Mutating a nanobody against a Trm112 family protein

The target is a Trm112 family protein, or possibly one domain of it, from a Xanthomonadales bacterium. Its binding site is a largely hydrophobic surface formed by a helix near the N-terminus and neighboring loops.

Target sequence: MDRRLLEILCCPATRVALRPVDREGLDRLNQQIRQGDVRRIDGAVQVDDLQEALITVDAQRIYRIDDGIPVLLADEGIAGSQFPEFR

Starting nanobody: QVQLQESGGGLVQAGGSLRLSCAASGHGIRILVAGWFRQAPGKEREFVGAINWDTGSTSYADSVKDRFTISRDNAKNTVYLEMNNLKPEDTAVYYCAALMLIYEGGIVKSTKLYWGQGTQVTVSS

Co-folded model of the target and the binder:
Amino acid sequence: MDRRLLEILCCPATRVALRPVDREGLDRLNQQIRQGDVRRIDGAVQVDDLQEALITVDAQRIYRIDDGIPVLLADEGIAGSQFPEFR
Amino acid sequence: QVQLQESGGGLVQAGGSLRLSCAASGHGIRILVAGWFRQAPGKEREFVGAINWDTGSTSYADSVKDRFTISRDNAKNTVYLEMNNLKPEDTAVYYCAALMLIYEGGIVKSTKLYWGQGTQVTVSS
């Protein structure tokens, strides 16, 4: 997906701007996903590693990117409170 | 079936104005962001501008800033590109693109990026 479109996206729930999660952050996310410790806002356990992710600039919500397309579904996000290091 | 349909292209003299429309059709869609791209002969496709559907916030390429305006009509699922003070270098095929949430049976099923087929804008000197 074109980066210029990504840069104007906002969180579907809070309208706060989004930024990409860097490689270090993504590795930390995936480590906790493999441990079974990560839940989506809808209560589902995140099972698969994320390929890429977006995070709100206030670090409150994380959204996965599947095959280059951000999954901007409010209930399928991951609460950033599980990852205080992203602040 | 979801489709984007551009319209409003054509031939215009330099210094003139033109308004492009891009209507999204299909059931169970919600636009998140929509934008315009263009491709001139012999060049790669380039970004023109985009609008966040919920906030109305816009962003533009430097080459068109202050001359082009993007707006949208929520009720018609339509994004517009108003082009003013057109120059021969604005000659291109203009494409719209939209990132959408797709609903099936009232359930959100996916997020997808759609492209229109393009509309020709020719600016004569």

Every structure and binding outcome here is computed, not measured. Residues are numbered sequentially along each chain, not by an antibody scheme.

Problem: What does Leu113Ile, in CDR3, do to the starting design?

Solution: Computed binding goes down sharply. Leu113 rests against target Ile69, whereas the isoleucine variant cannot be placed reliably. The side chains are equal in size, so branching next to the backbone may be the trouble.

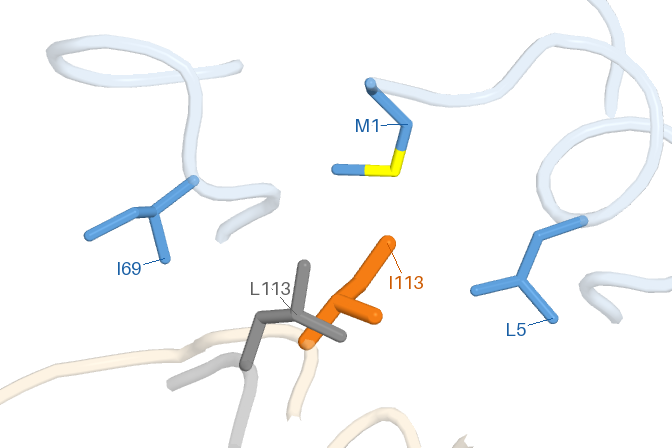
Leu113Ile beside target Met1, Leu5 and Ile69, with the old side chain gray, the new one orange and target residues blue. Here and below, any dashes link polar atoms that lie close in one sampled model; a bond that most other predictions lack is treated as absent in the text.

Problem: How does Lys112Tyr, one position earlier, fare?

Solution: It is inferior to the starting design by the score. Lys112 has no steady target contact, and with tyrosine the binding arrangement is uncertain, so contacts do not explain the loss.

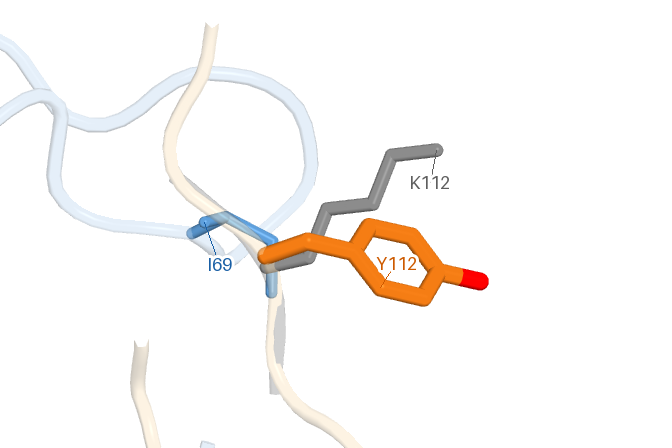
Lys112Tyr with target Ile69.

Problem: What comes of Leu32Ile in CDR1?

Solution: It is predicted to diminish binding. Leu32 lies against target Leu72, and the variant has no dependable placement. Leucine's shape may suit this hydrophobic contact better.

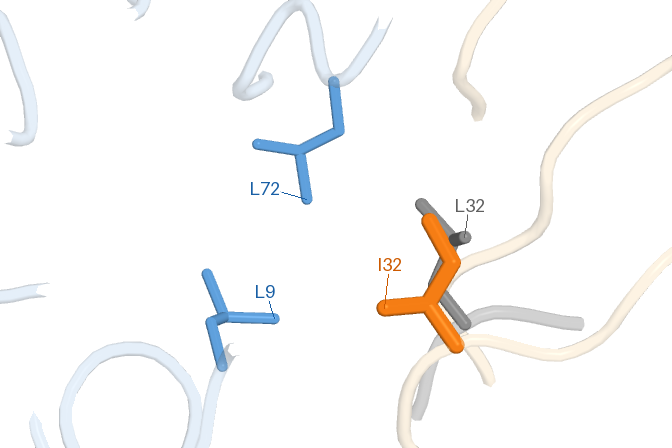
Leu32Ile with target Leu9 and Leu72.

Problem: What is the effect of Ala50Val in CDR2?

Solution: Computed binding goes down steeply. The methyl group of Ala50 meets Ile8 on the target helix, and valine yields no convincing complex, perhaps for lack of room.

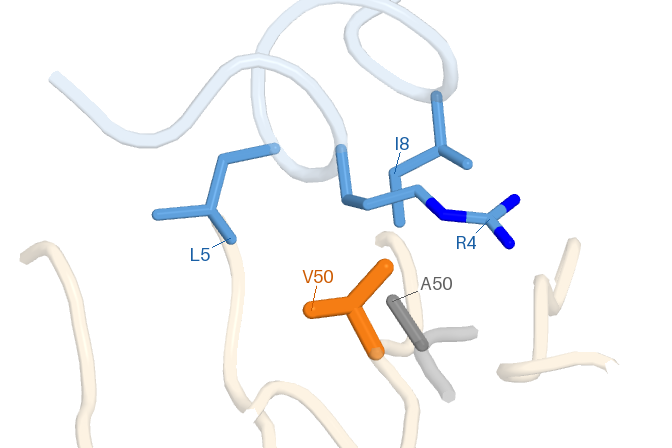
Ala50Val with target Arg4, Leu5 and Ile8.

Problem: What about Thr55Trp, also in CDR2?

Solution: It is predicted to boost binding, and this variant becomes the best design so far. Thr55 has no steady contact, but tryptophan spreads over target Cys10, Pro12, Ala13 and Arg15. It hydrogen bonds to the backbone of target Cys11 and, through its own backbone, to Arg15. The large ring probably helps by reaching a loop that threonine leaves unused.

Elsewhere, binder Arg30 and Tyr103 gain contact with target Leu73, and binder Leu101 with target Val71. Binder Leu99 and Val108 lose their packing against target Leu9 and Leu73, respectively.

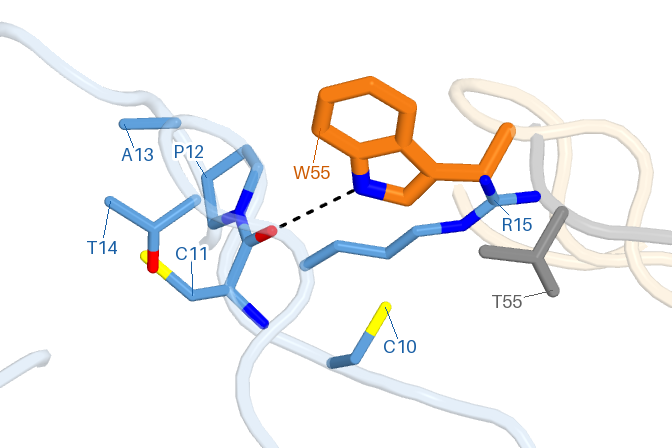
Thr55Trp with the target stretch from Cys10 to Arg15.

Problem: With Trp55 in place, what does Val108Ile in CDR3 do?

Solution: Computed binding stays about level, and valine is kept. Val108 only grazes target Arg64, Val71, Leu73 and Glu76, while isoleucine settles against Val71 and Leu73. Closer packing here apparently adds little.

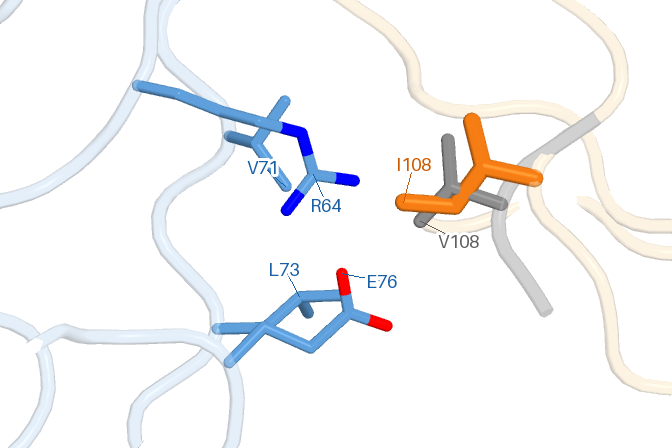
Val108Ile with target Arg64, Val71, Leu73 and Glu76.

Problem: What happens when Ser57Ile in CDR2 is combined with Lys109Arg and Leu113Phe in CDR3?

Solution: Computed binding goes up greatly, and all three mutations are carried forward. Leu113, by now resting on target Met1, gives way to a ring that covers target Met1, Leu5 and Ile69. Position 57 keeps a faint contact with target Ile8 and loses one with Arg15, while Arg109 brushes target Leu73 where lysine had no steady partner.

Binder Phe47 and Ala50 gain packing against target Leu5, and binder Arg30 trades target Leu73 for a hydrogen bond to the Pro12 backbone. Binder Trp55 loses its links to target Cys10 and Cys11. Better burial of Leu5 may contribute, but no single mutation can be credited.

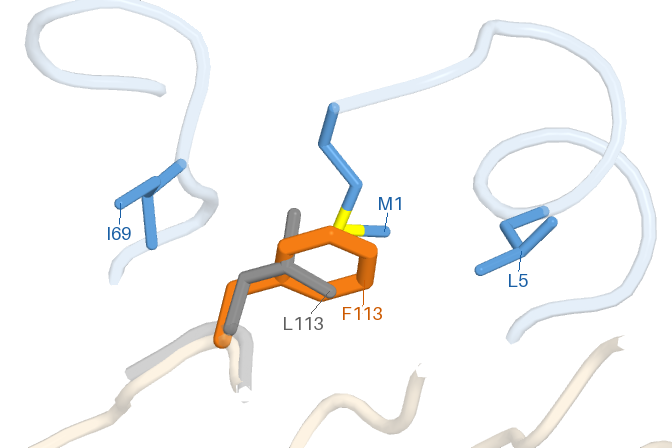
Leu113Phe with target Met1, Leu5 and Ile69, the old binder laid onto the new pose.

Problem: How does this new design respond to Arg30Ala in CDR1?

Solution: The variant is far inferior by the score. Arg30 lies against target Pro12 and hydrogen bonds to its backbone, whereas alanine makes no lasting contact. Binder Phe47 and Ala50 also lose target Leu5, and binder Leu101 loses target Leu72. Arginine's reach seems to outweigh any repulsion from the nearby target Arg15.

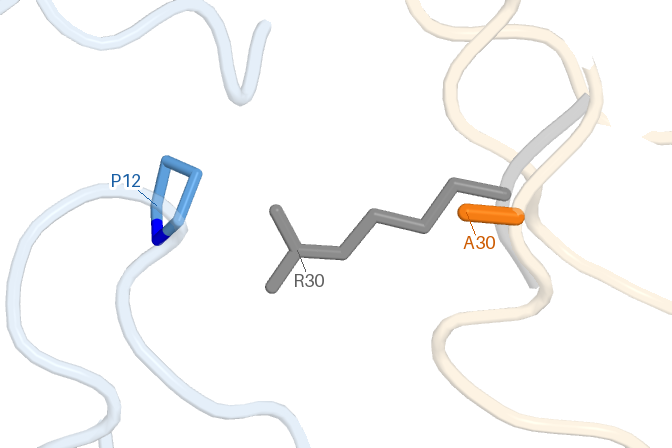
Arg30Ala with target Pro12.

Problem: What follows from Thr111Tyr in CDR3?

Solution: It is predicted to diminish binding greatly. Thr111 sits against target Pro70 and hydrogen bonds to the Leu72 backbone. Tyrosine leaves the complex poorly defined, plausibly because it is too long to put its hydroxyl in the same place.

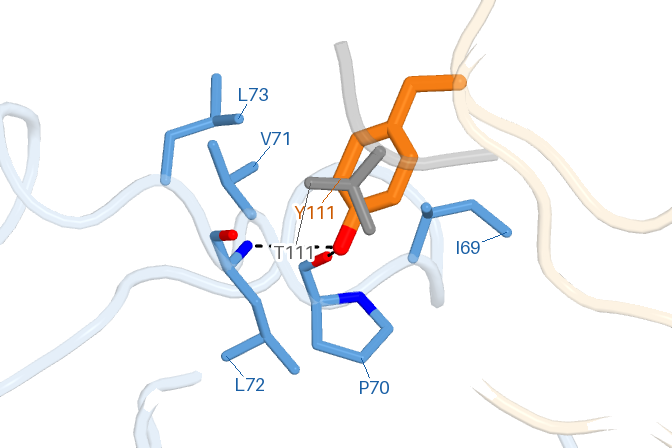
Thr111Tyr with the target loop from Ile69 to Leu73.

Problem: How does Leu101His in CDR3 turn out?

Solution: Computed binding goes down markedly. Leucine contacts target Leu72, while histidine hydrogen bonds to that residue's backbone and leans on target Leu73. However, binder Arg30 loses its bond to target Pro12, and binder Phe47 and Ala50 come away from target Leu5. The local gain may cost a better fit elsewhere.

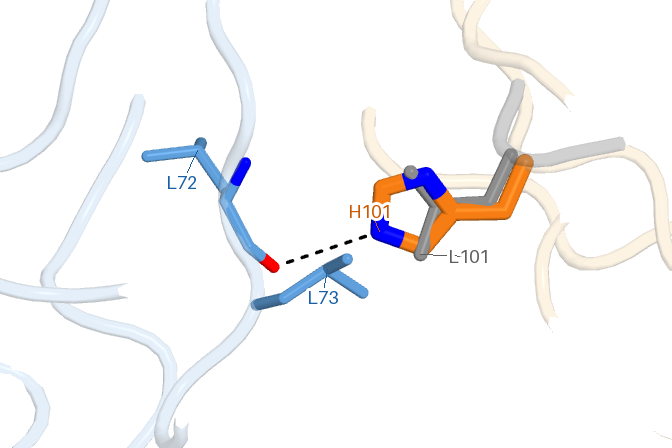
Leu101His with target Leu72 and Leu73, the old binder laid onto the new pose.

Problem: Back at position 111, what does Thr111Arg do?

Solution: By the score, it is far inferior to the best design so far. Threonine's contacts with target Pro70 and Leu72 give way to an uncertain placement. As with tyrosine, a long side chain probably fits badly so near the target backbone.

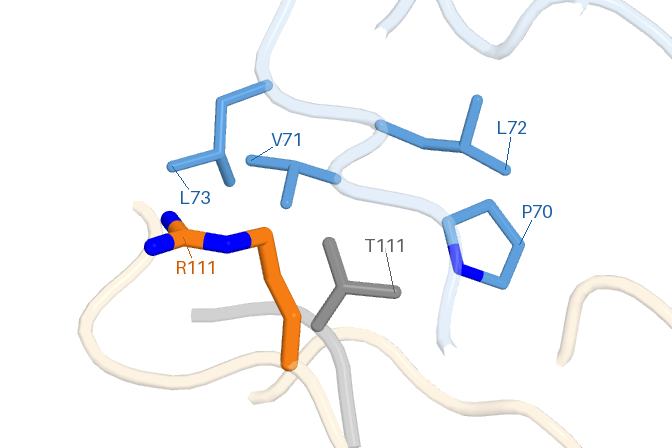
Thr111Arg with target Pro70 to Leu73, the variant laid onto the earlier design's pose.

Problem: And Ala50Lys in CDR2?

Solution: This mutation is predicted to diminish binding severely. Ala50 now touches target Leu5, and lysine gives no trustworthy arrangement. Together with the valine result, this suggests a tight space, where burying a charge would add a further cost.

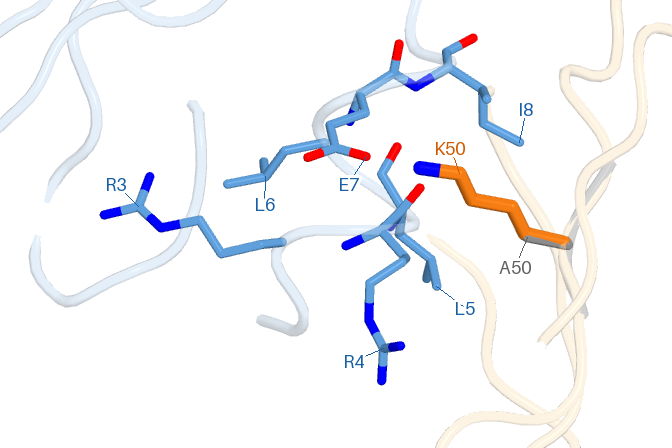
Ala50Lys with target Arg3 to Ile8, the variant laid onto the earlier design's pose.

Problem: What do Leu99Ile, Thr111Ile and Phe113Asn do together in CDR3?

Solution: Computed binding goes down a long way. Beforehand, Leu99 contacts target Met1, Leu9 and Pro70, Thr111 holds target Pro70 and Leu72, and Phe113 covers target Met1, Leu5 and Ile69. The variant cannot be positioned with confidence. Altered branching, a lost hydroxyl or a polar group on a hydrophobic patch could each be responsible.

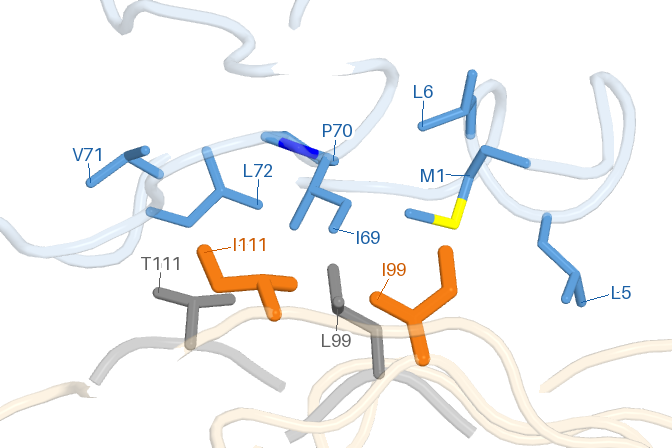
Leu99Ile and Thr111Ile with target Met1, Leu5, Leu6 and Ile69 to Leu72.

Problem: What is the result of Val108Pro in CDR3?

Solution: The variant is superior by the score and becomes the best design so far. Valine at this stage packs against target Leu73, which proline only skims, and binder Leu101 loses its contact with target Leu72. The contacts do not explain the gain, though proline may steady a useful loop shape.

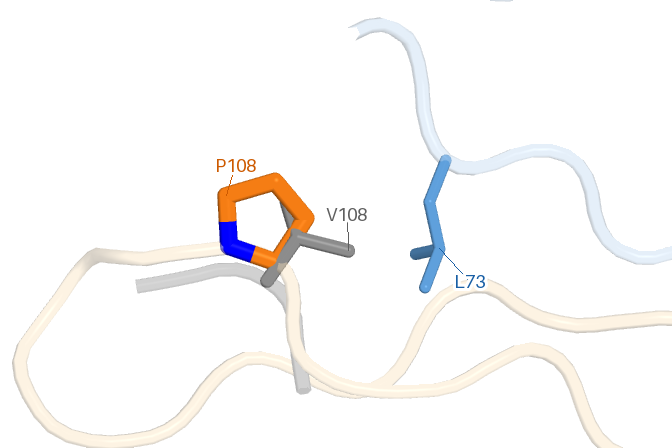
Val108Pro with target Leu73.

Problem: How does Asn52Gln in CDR2 fare alongside Pro108Tyr and Arg109Tyr in CDR3?

Solution: The combination is predicted to diminish binding strongly. Gln52 keeps contact with target Ile8 and adds Cys10, but lacks asparagine's hydrogen bond to the Ile8 backbone. Tyr108 lies on target Val71 and Leu73, while Tyr109 loses arginine's light touch on Leu73.

Binder Trp55 gains target Cys10, and binder Thr111 gains target Ile69. Yet the bond from binder Arg30 to target Pro12 disappears, as does the packing of binder Phe47 and Ala50 against target Leu5. These losses may outweigh the gains, though the mutations' effects cannot be separated.

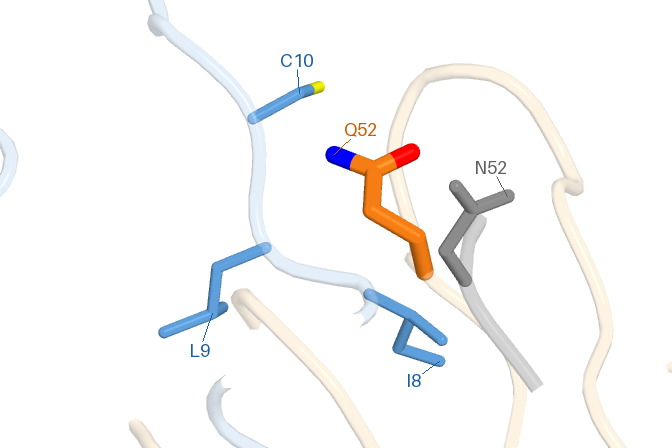
Asn52Gln with target Ile8, Leu9 and Cys10.

Problem: What happens with Phe113Leu, which restores the original CDR3 residue?

Solution: Computed binding is essentially unchanged, and phenylalanine stays. Leucine keeps target Met1 and Ile69 but misses Leu5, which binder Phe47 and Ala50 also lose. Neither the ring nor those Leu5 contacts therefore seem essential here, a caution against crediting them with the earlier triple mutation's gain.

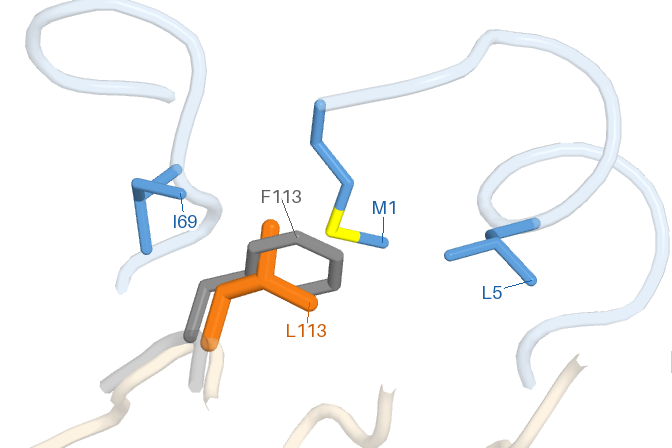
Phe113Leu with target Met1, Leu5 and Ile69.

The best design overall carries Thr55Trp, Ser57Ile, Val108Pro, Lys109Arg and Leu113Phe. It is far superior to the start by the score, and its interface is predicted with confidence.

Final sequence: QVQLQESGGGLVQAGGSLRLSCAASGHGIRILVAGWFRQAPGKEREFVGAINWDWGITSYADSVKDRFTISRDNAKNTVYLEMNNLKPEDTAVYYCAALMLIYEGGIPRSTKFYWGQGTQVTVSS

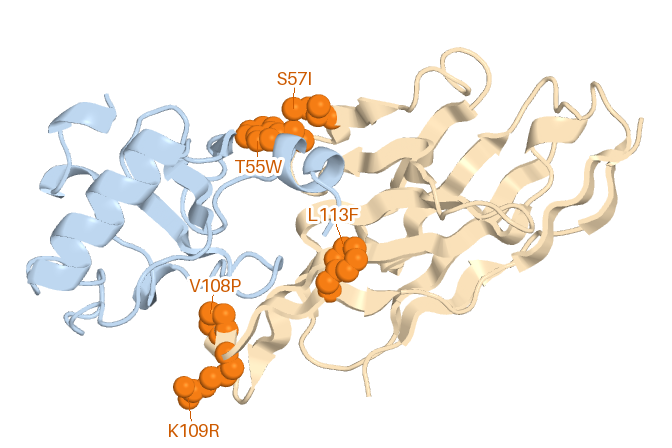
The final complex, with the target pale blue, the binder pale orange and side chains that differ from the start as orange spheres.

The predictions favor a binder that covers the target's Met1, Leu5, Ile8, Leu9, Ile69, Pro70 and Leu72 with hydrophobic side chains. These come from binder Leu32, Val33, Phe37, Phe47 and Leu99, with a small alanine at 50 and phenylalanine or leucine at 113. They also favor hydrogen bonds to the target backbone, from binder Arg30 to Pro12, Asn52 to Ile8, Trp55 to Arg15 and Thr111 to Leu72. Binder Asp54 adds a salt bridge to target Arg15, and proline is preferred at 108 despite little contact.

The predictions disfavor larger side chains at binder positions 50 and 111, isoleucine at 32 or 113, alanine at 30, histidine at 101 and tyrosine at 112, as well as new contacts that come at the expense of the bond from binder Arg30 to the target backbone.